Shaping a nanobody against a Streptomyces DUF5133 protein

A lone cysteine sits on one helix of our target, the DUF5133 domain-containing protein from Streptomyces, about a turn from a tyrosine. Against this surface we set a nanobody of 119 residues. Every structure and binding effect here is a computed estimate that experiments would still have to confirm.

The target sequence: MLIPHPAILRGLVEEYEALMAHKGDGPDAGRRRELRVQDLAYTLCVSTGTREVEKALARARDLLTAAREPAGVA

The starting nanobody: QVQLQESGGGLVQAGGSLRLSCAASGSLSDFFEMGWYRQAPGKLRELVAAITSGGSPNYADSVKGRFTISRDNAKNTVYLQMNSLKAEDTAVYYCNAKSFRDFLIYDYWGQGTQVTVSS

Predicted structure:
């Protein structure tokens, strides 16, 4: 299993969380939100080696906590 | 198989309050979002409120300030506290839960509970 770069993983978690906080406007907003949830959840699951988005998020947060920021070196 | 069981609906006077509950049972995954939709006769089903597993709620504009959604993740249960009820809130209220499992989104729905607000 490949372990994703922390910056990429952080971006995925942040985008997912922002999407989930968005209420959406108009009759199509819910459908568009659901499609984006599917894409992000898929990517999170693949990136963390999980099959459920809640497990993907938990693992991602653990990996980010365990990893040092690549600042200064990266 | 996931089953959603609503409770707490009924008849209430305008200005009154009700609390809806919905518990999920069966072969469960973690739900990334649970919530409530409603449908009045002749109208499309509409979102009332939803809440993420992390506790971030969102509300339809028509219920903001009057309704409060909450959830207990350990029990896979979502609640809707409905205050200051109006006749326009009369509808069948459906519980919804969403999971992402094995690379697909699954939507689960309850059978609905009637809320009737009389003057």
């Amino acid at each position: 299993m490949l372990i994703p770069h922390p910056a990429i993983l952080r971006g995925l978690v942040e985008e997912y969380e922002a999407l989930m906080a968005h209420k959406g406007d108009g009759p199509d907003a819910g459908r568009r939100r659901e499609l984006r949830v599917q894409d992000l959840a898929y990517t999170l699951c693949v990136s963390t080696g999980t099959r459920e988005v809640e497990k993907a998020l938990a693992r991602a947060r653990d990996l980010l906590t365990a990893a040092r920021e690549p600042a200064g070196v990266a | 198989q996931v089953q959603l069981q609503e409770s707490g609906g009924g008849l209430v006077q305008a200005g009154g309050s009700l609390r809806l509950s919905c518990a999920a049972s069966g072969s469960l995954s973690d739900f990334f979002e649970m919530g409530w939709y409603r449908q009045a006769p002749g109208k499309l089903r509409e979102l009332v409120a939803a809440i993420t597993s992390g506790g971030s709620p969102n509300y339809a504009d028509s219920v903001k300030g009057r309704f409060t959604i909450s959830r207990d993740n350990a029990k896979n249960t979502v609640y809707l506290q409905m205050n200051s009820l109006k006749a326009e809130d009369t509808a069948v209220y459906y519980c919804n839960a969403k999971s992402f499992r094995d690379f697909l989104i699954y939507d689960y729905w309850g059978q609905g509970t009637q809320v009737t607000v009389s003057s």

Numbering runs sequentially along each chain, not by an antibody scheme. At the outset, the nanobody's CDR3 lies against the helix bearing the target's Tyr42 and Cys45, while CDR1 and CDR2 reach the target's Met20 and Glu54. Each candidate mutates the best nanobody so far, which we call the incumbent.

1. We begin with G54R in CDR2, where the glycine has no steady contact with the target. The candidate is predicted to outperform the incumbent. The arginine forms a salt bridge with the target's Glu17 and packs on its Arg61, despite their like charge. The new ion pair probably outweighs that repulsion, and G54R is carried forward.

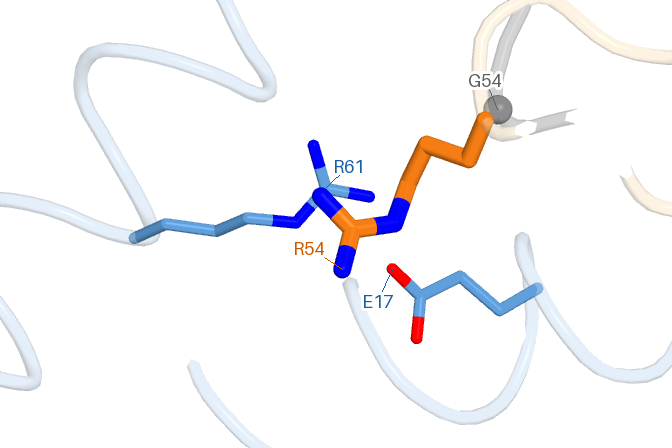
G54R beside the target's Glu17 and Arg61, with the old residue in gray, the new one in orange and the target's residues in blue. These views use one predicted model apiece and draw its polar contacts as dashes; some don't hold up in repeat predictions, and the text doesn't count them.

2. F100I alters a CDR3 phenylalanine that nestles among the target's Gln38, Ala41, Tyr42, Cys45 and Val53, with a backbone hydrogen bond to the last. This variant is a weaker predicted binder than the incumbent. It has no reliable pose, but a short, branched isoleucine plausibly cannot fill the space a ring does.

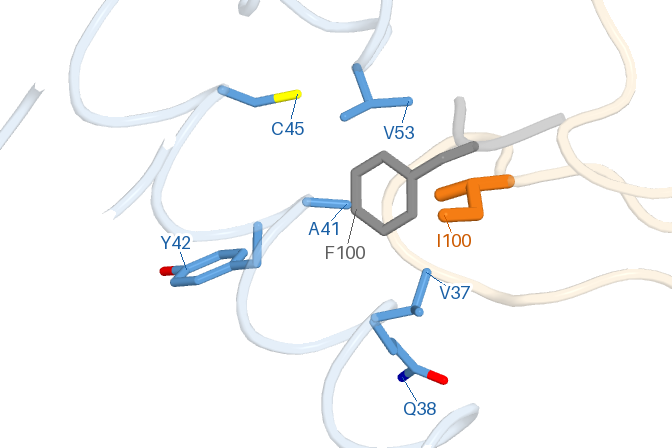
F100I among the target's Val37, Gln38, Ala41, Tyr42, Cys45 and Val53.

3. D30S/E33F removes two acids from CDR1. Asp30 lies near the target's Glu52, packs on its Glu54 and pairs with its Lys55, while Glu33 bridges to the target's Arg33. The candidate is expected to bind about as strongly as the incumbent, which stays. The pose, however, is different: Ser30 has no steady partner, and Phe33 rests on the target's Ala7 and Ile8. We therefore learn little about either mutation at the original site.

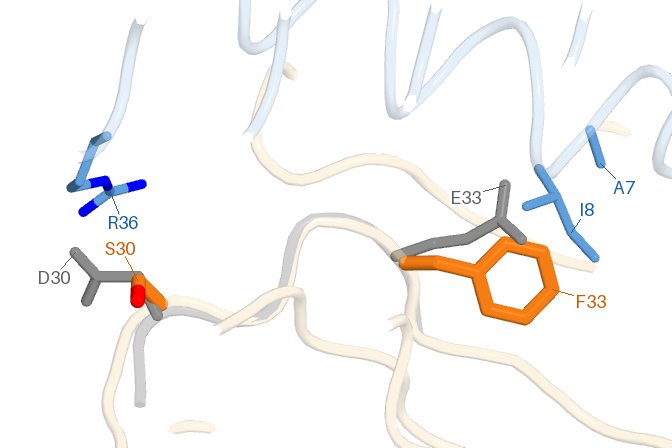
D30S/E33F near the target's Ala7, Ile8 and Arg36, with the old binder laid onto the new pose.

4. T52L/F103I spans two loops. In CDR2, Thr52 packs on the target's Met20; in CDR3, Phe103 packs on the target's Tyr42 and makes a backbone hydrogen bond to its Gln38. By the model's reckoning, this is a far weaker binder than the incumbent. No dependable pose emerges. Crowding by the leucine or loss of the ring could be responsible, and we cannot separate them.

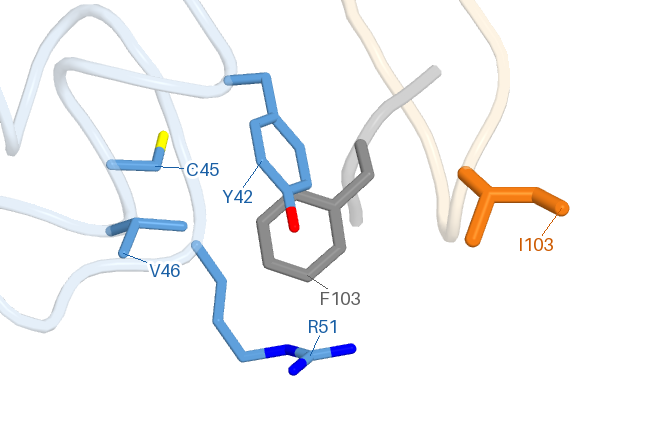
F103I laid onto the earlier design's pose, with the target's Tyr42, Cys45, Val46 and Arg51.

5. Next comes F32I/R101Q. Phe32 in CDR1 touches the target's Met20, Val37, Val53 and Glu54, and Arg101 in CDR3 lies against the target's Glu52. With this pair, predicted binding gets much worse. The model cannot place the nanobody with confidence. An aromatic ring and a positive charge disappear together, and either might matter.

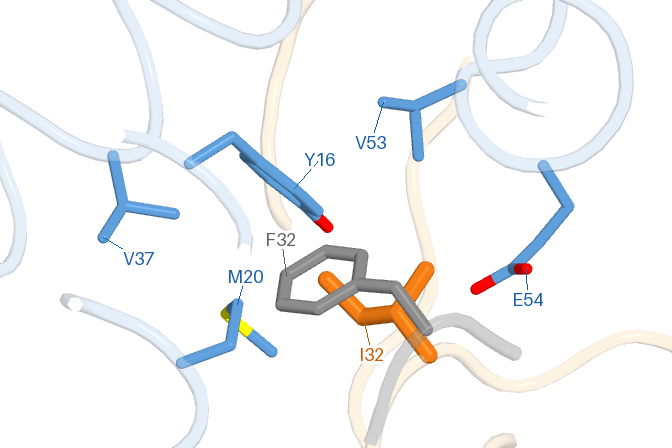
F32I with the target's Tyr16, Met20, Val37, Val53 and Glu54.

6. E33Q swaps an acid for its amide, at the CDR1 position that forms a salt bridge with the target's Arg33. We flag this one as probably far tighter than the incumbent. The glutamine only grazes Arg33, but the pose shifts. The binder's Thr52 gains a hydrogen bond to the target's Met20 backbone, and its Arg54 now packs on Met20 and pairs with the target's Glu54. A few contacts go, including the hydrogen bond from the binder's Ser53. Shedding a negative charge may let the nanobody settle better on a surface rich in acids. E33Q joins the incumbent.

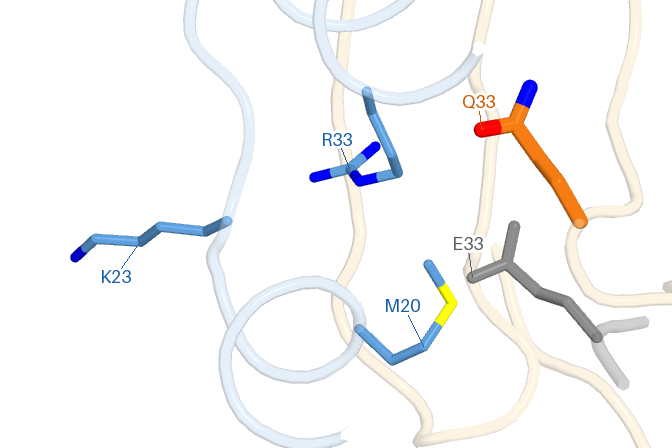
E33Q with the target's Met20, Lys23 and Arg33.

7. F103V shrinks the CDR3 ring that now lies on the target's Tyr42, Cys45 and Arg51, its backbone bonded to Gln38. The candidate is predicted to underperform the incumbent by a wide margin. Its pose is uncertain, but valine is likely too small to cover that patch. This time the loss belongs to position 103 alone.

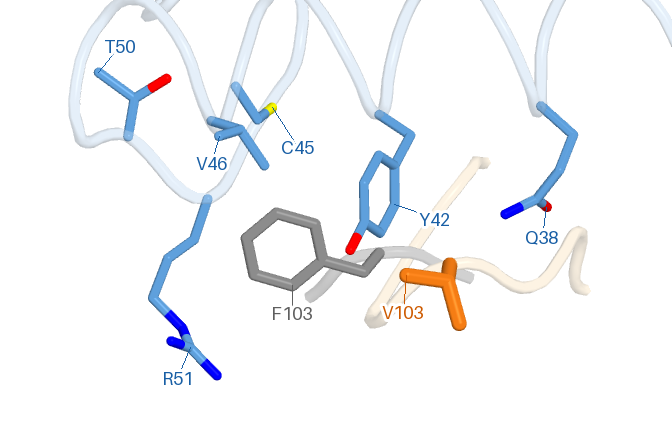
F103V laid onto the earlier design's pose, with the target's Gln38, Tyr42, Cys45, Val46, Thr50 and Arg51.

8. I105A trims a CDR3 isoleucine that packs on the target's Glu34 and Gln38. As a variant of the incumbent, it is a much weaker binder in the model. We get no trustworthy pose. Even polar residues offer carbon stems to pack against, and a single methyl group presumably falls short of them.

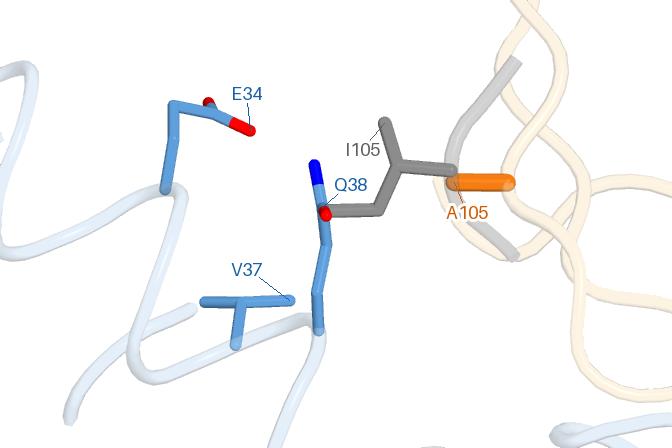
I105A with the target's Glu34, Val37 and Gln38.

9. Now we take R101Q by itself, replacing an arginine that by this stage only brushes the target's Arg51. The variant is computed to bind far less strongly than the incumbent. Glutamine just skims the target's Arg51 and Glu52, while the binder's Phe100 loses its packing on Gln38 and Phe103 its packing on Arg51. The faint contacts at 101 hardly explain such a drop; its charge, or its support of the loop, may be what counts.

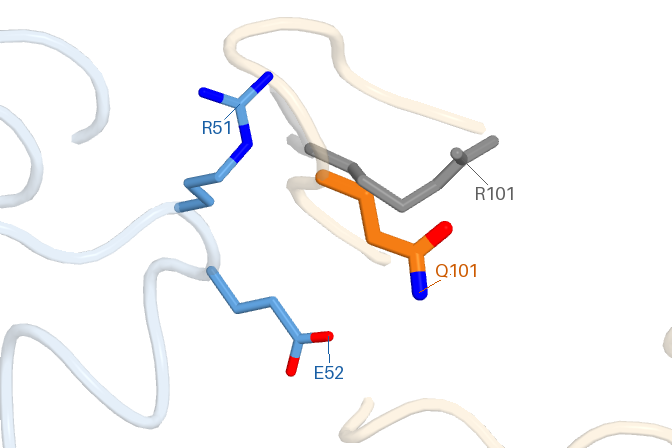
R101Q with the target's Arg51 and Glu52.

10. In D30P/N58R, the CDR1 aspartate sits near the target's Glu52 and Glu54, hydrogen bonding to the latter's backbone. The CDR2 asparagine touches the target's Gly24 and bonds to its Gly26 backbone. The model reckons this a far poorer binder than the incumbent. It finds no convincing pose. Proline could distort CDR1, or arginine could crowd the target's glycine-rich loop.

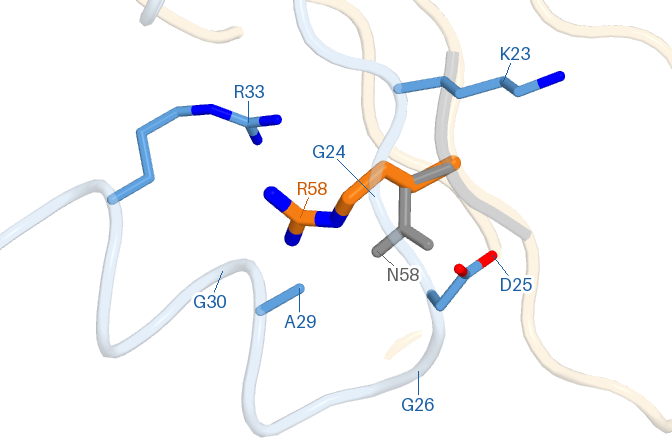
N58R laid onto the earlier design's pose, with the target's Lys23, Gly24, Asp25, Gly26, Ala29, Gly30 and Arg33.

11. S53Y puts a large ring in CDR2, where the serine has only glancing contact with the target's Met20 and Glu54. Here, predicted binding gets sharply worse. No pose is well supported. Light contact need not mean spare room, and tyrosine may simply not fit.

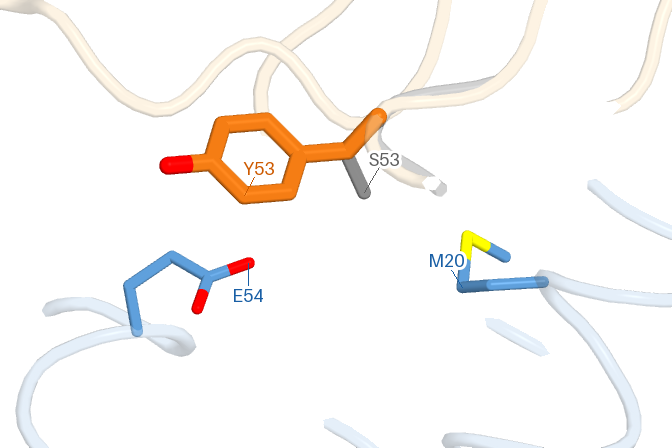
S53Y laid onto the earlier design's pose, with the target's Met20 and Glu54.

12. F100Y/R101K changes two CDR3 neighbors. Phe100 packs on the target's Gln38, Ala41, Tyr42, Cys45 and Val53, while Arg101 scarcely reaches its Arg51. We flag the pair as probably tighter than the incumbent. Tyr100 keeps most of that packing and makes a hydrogen bond to the target's Tyr42 backbone. Lys101 stays positive and lightly touches the target's Arg51 and Glu52. The new bond is an appealing explanation, but neither mutation is tested alone. Both are carried forward.

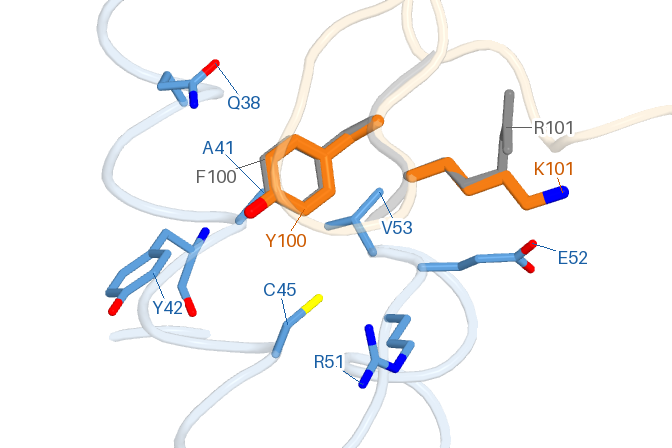
F100Y/R101K with the target's Gln38, Ala41, Tyr42, Cys45, Arg51, Glu52 and Val53.

13. F32Y adds a hydroxyl to the CDR1 ring, which currently packs on the target's Val37. The candidate is predicted to underperform the incumbent. Tyrosine also reaches the target's Val53 and Glu54, but the pose shifts. Although some contacts form elsewhere, the binder's Thr52 loses its hold on the target's Met20 backbone and Arg33, and framework Leu47 leaves the target's Pro27. Those losses may outweigh the gains.

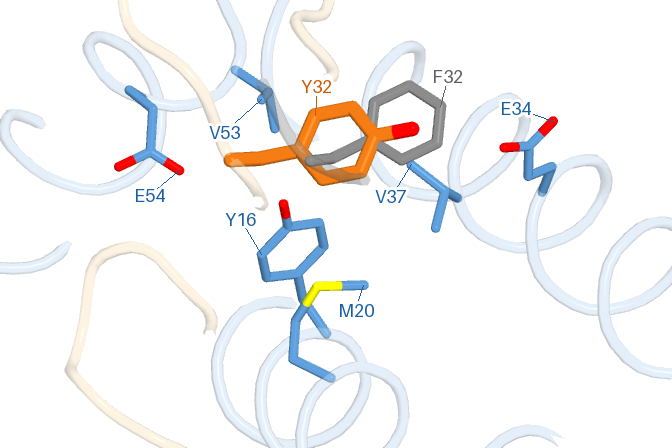
F32Y with the target's Tyr16, Met20, Glu34, Val37, Val53 and Glu54.

14. T52Q/Y59F falls within CDR2. Thr52 packs on the target's Met20 and Arg33 and bonds to the Met20 backbone; Tyr59 shares a backbone hydrogen bond with the target's Gly26. This variant is a much weaker predicted binder than the incumbent. In a shifted pose, Gln52 keeps Met20 but loses Arg33, and Phe59 gives up Gly26, merely grazing the target's Lys23. The binder's Arg54 also parts from Glu17 and Met20. CDR2 seems to be unseated, though we cannot say by which mutation.

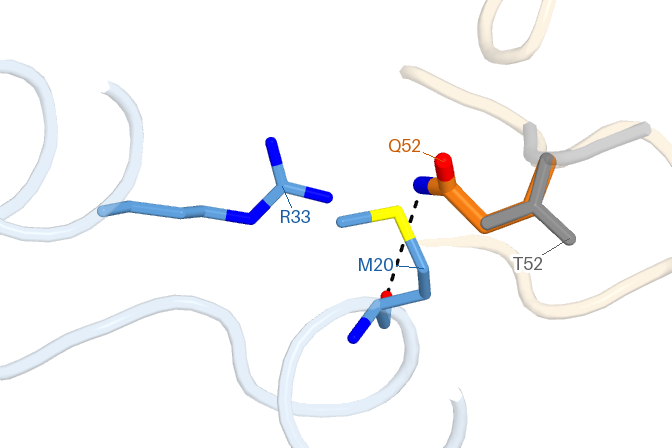
T52Q with the target's Met20 and Arg33, the old binder laid onto the new pose.

15. Y106H changes a CDR3 tyrosine that makes no lasting contact with the target. The variant is expected to bind less strongly than the incumbent. Histidine makes none either, yet the binder's Thr52 and Leu47 lose the same contacts as with F32Y. Any effect looks indirect, perhaps through the shape of the loop.

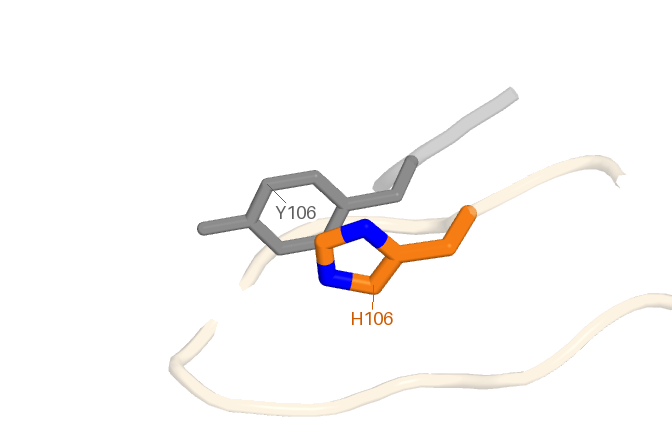
Y106H, with no target residue close enough to be drawn.

16. R54N/I105N introduces two asparagines. Arg54 pairs with the target's Glu17 and Glu54 and packs on its Met20, near Arg61; Ile105 rests on the target's Glu34 and Gln38. By the model's reckoning, the candidate binds far more weakly than the incumbent. Its placement is unresolved. Losing either the salt bridges or the nonpolar packing could account for that.

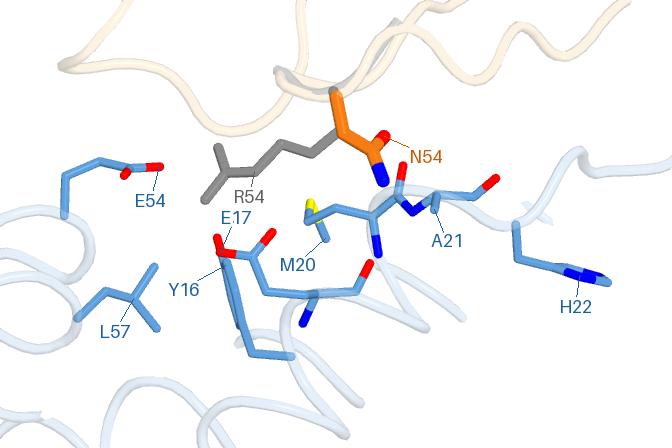
R54N laid onto the earlier design's pose, with the target's Tyr16, Glu17, Met20, Ala21, His22, Glu54 and Leu57.

17. R54W offers an indole in place of the same arginine, with its two salt bridges and its packing on the target's Met20. With this mutation, modelled binding gets far worse. No credible pose is found. Tryptophan supplies bulk without charge, which suggests that this position depends on a flexible, positive side chain.

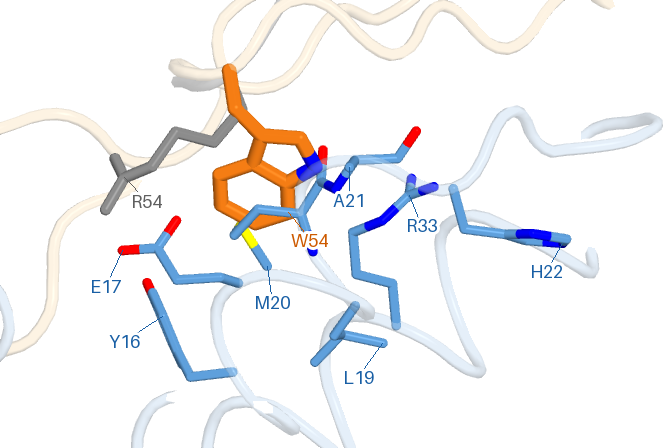
R54W laid onto the earlier design's pose, with the target's Tyr16, Glu17, Leu19, Met20, Ala21, His22 and Arg33.

The best design overall is candidate 12, carrying E33Q/G54R/F100Y/R101K. It is predicted to bind far better than the starting nanobody, with moderate confidence in its interface.

Its sequence: QVQLQESGGGLVQAGGSLRLSCAASGSLSDFFQMGWYRQAPGKLRELVAAITSRGSPNYADSVKGRFTISRDNAKNTVYLQMNSLKAEDTAVYYCNAKSYKDFLIYDYWGQGTQVTVSS

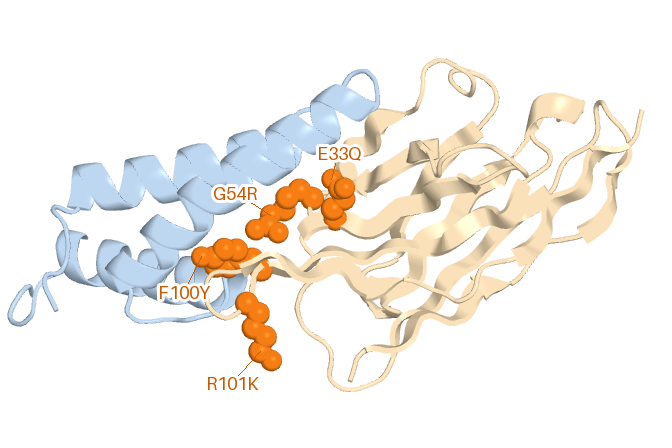
The whole final complex, with the target in pale blue, the binder in pale orange and the side chains that differ from the start as orange spheres.

So what does this target want? Around its Tyr42 and Cys45, the predictions favor aromatic rings at binder positions 100 and 103, with tyrosine at 100 accompanied by lysine at 101. They favor isoleucine at 105 against the target's Glu34 and Gln38, and phenylalanine at 32 against its Val37. The binder's Asp102 and Lys98 add salt bridges to the target's Arg51 and Glu34, though neither is tested by mutation.

Around the target's Met20, the predictions favor arginine at binder position 54, reaching the target's Glu17 and Glu54, and neutral glutamine over glutamate at 33. They support keeping Thr52 and Ser53 small, and leaving intact the CDR2 stretch that hydrogen bonds to the target's backbone at Met20, Ala21 and Gly26.

They argue against shrinking the CDR3 side chains that pack on the target, removing the positive charge at 54 or 101, and forcing a large ring into 53. They also caution against assuming that a residue with little or no target contact, such as the binder's Tyr106, is free to change.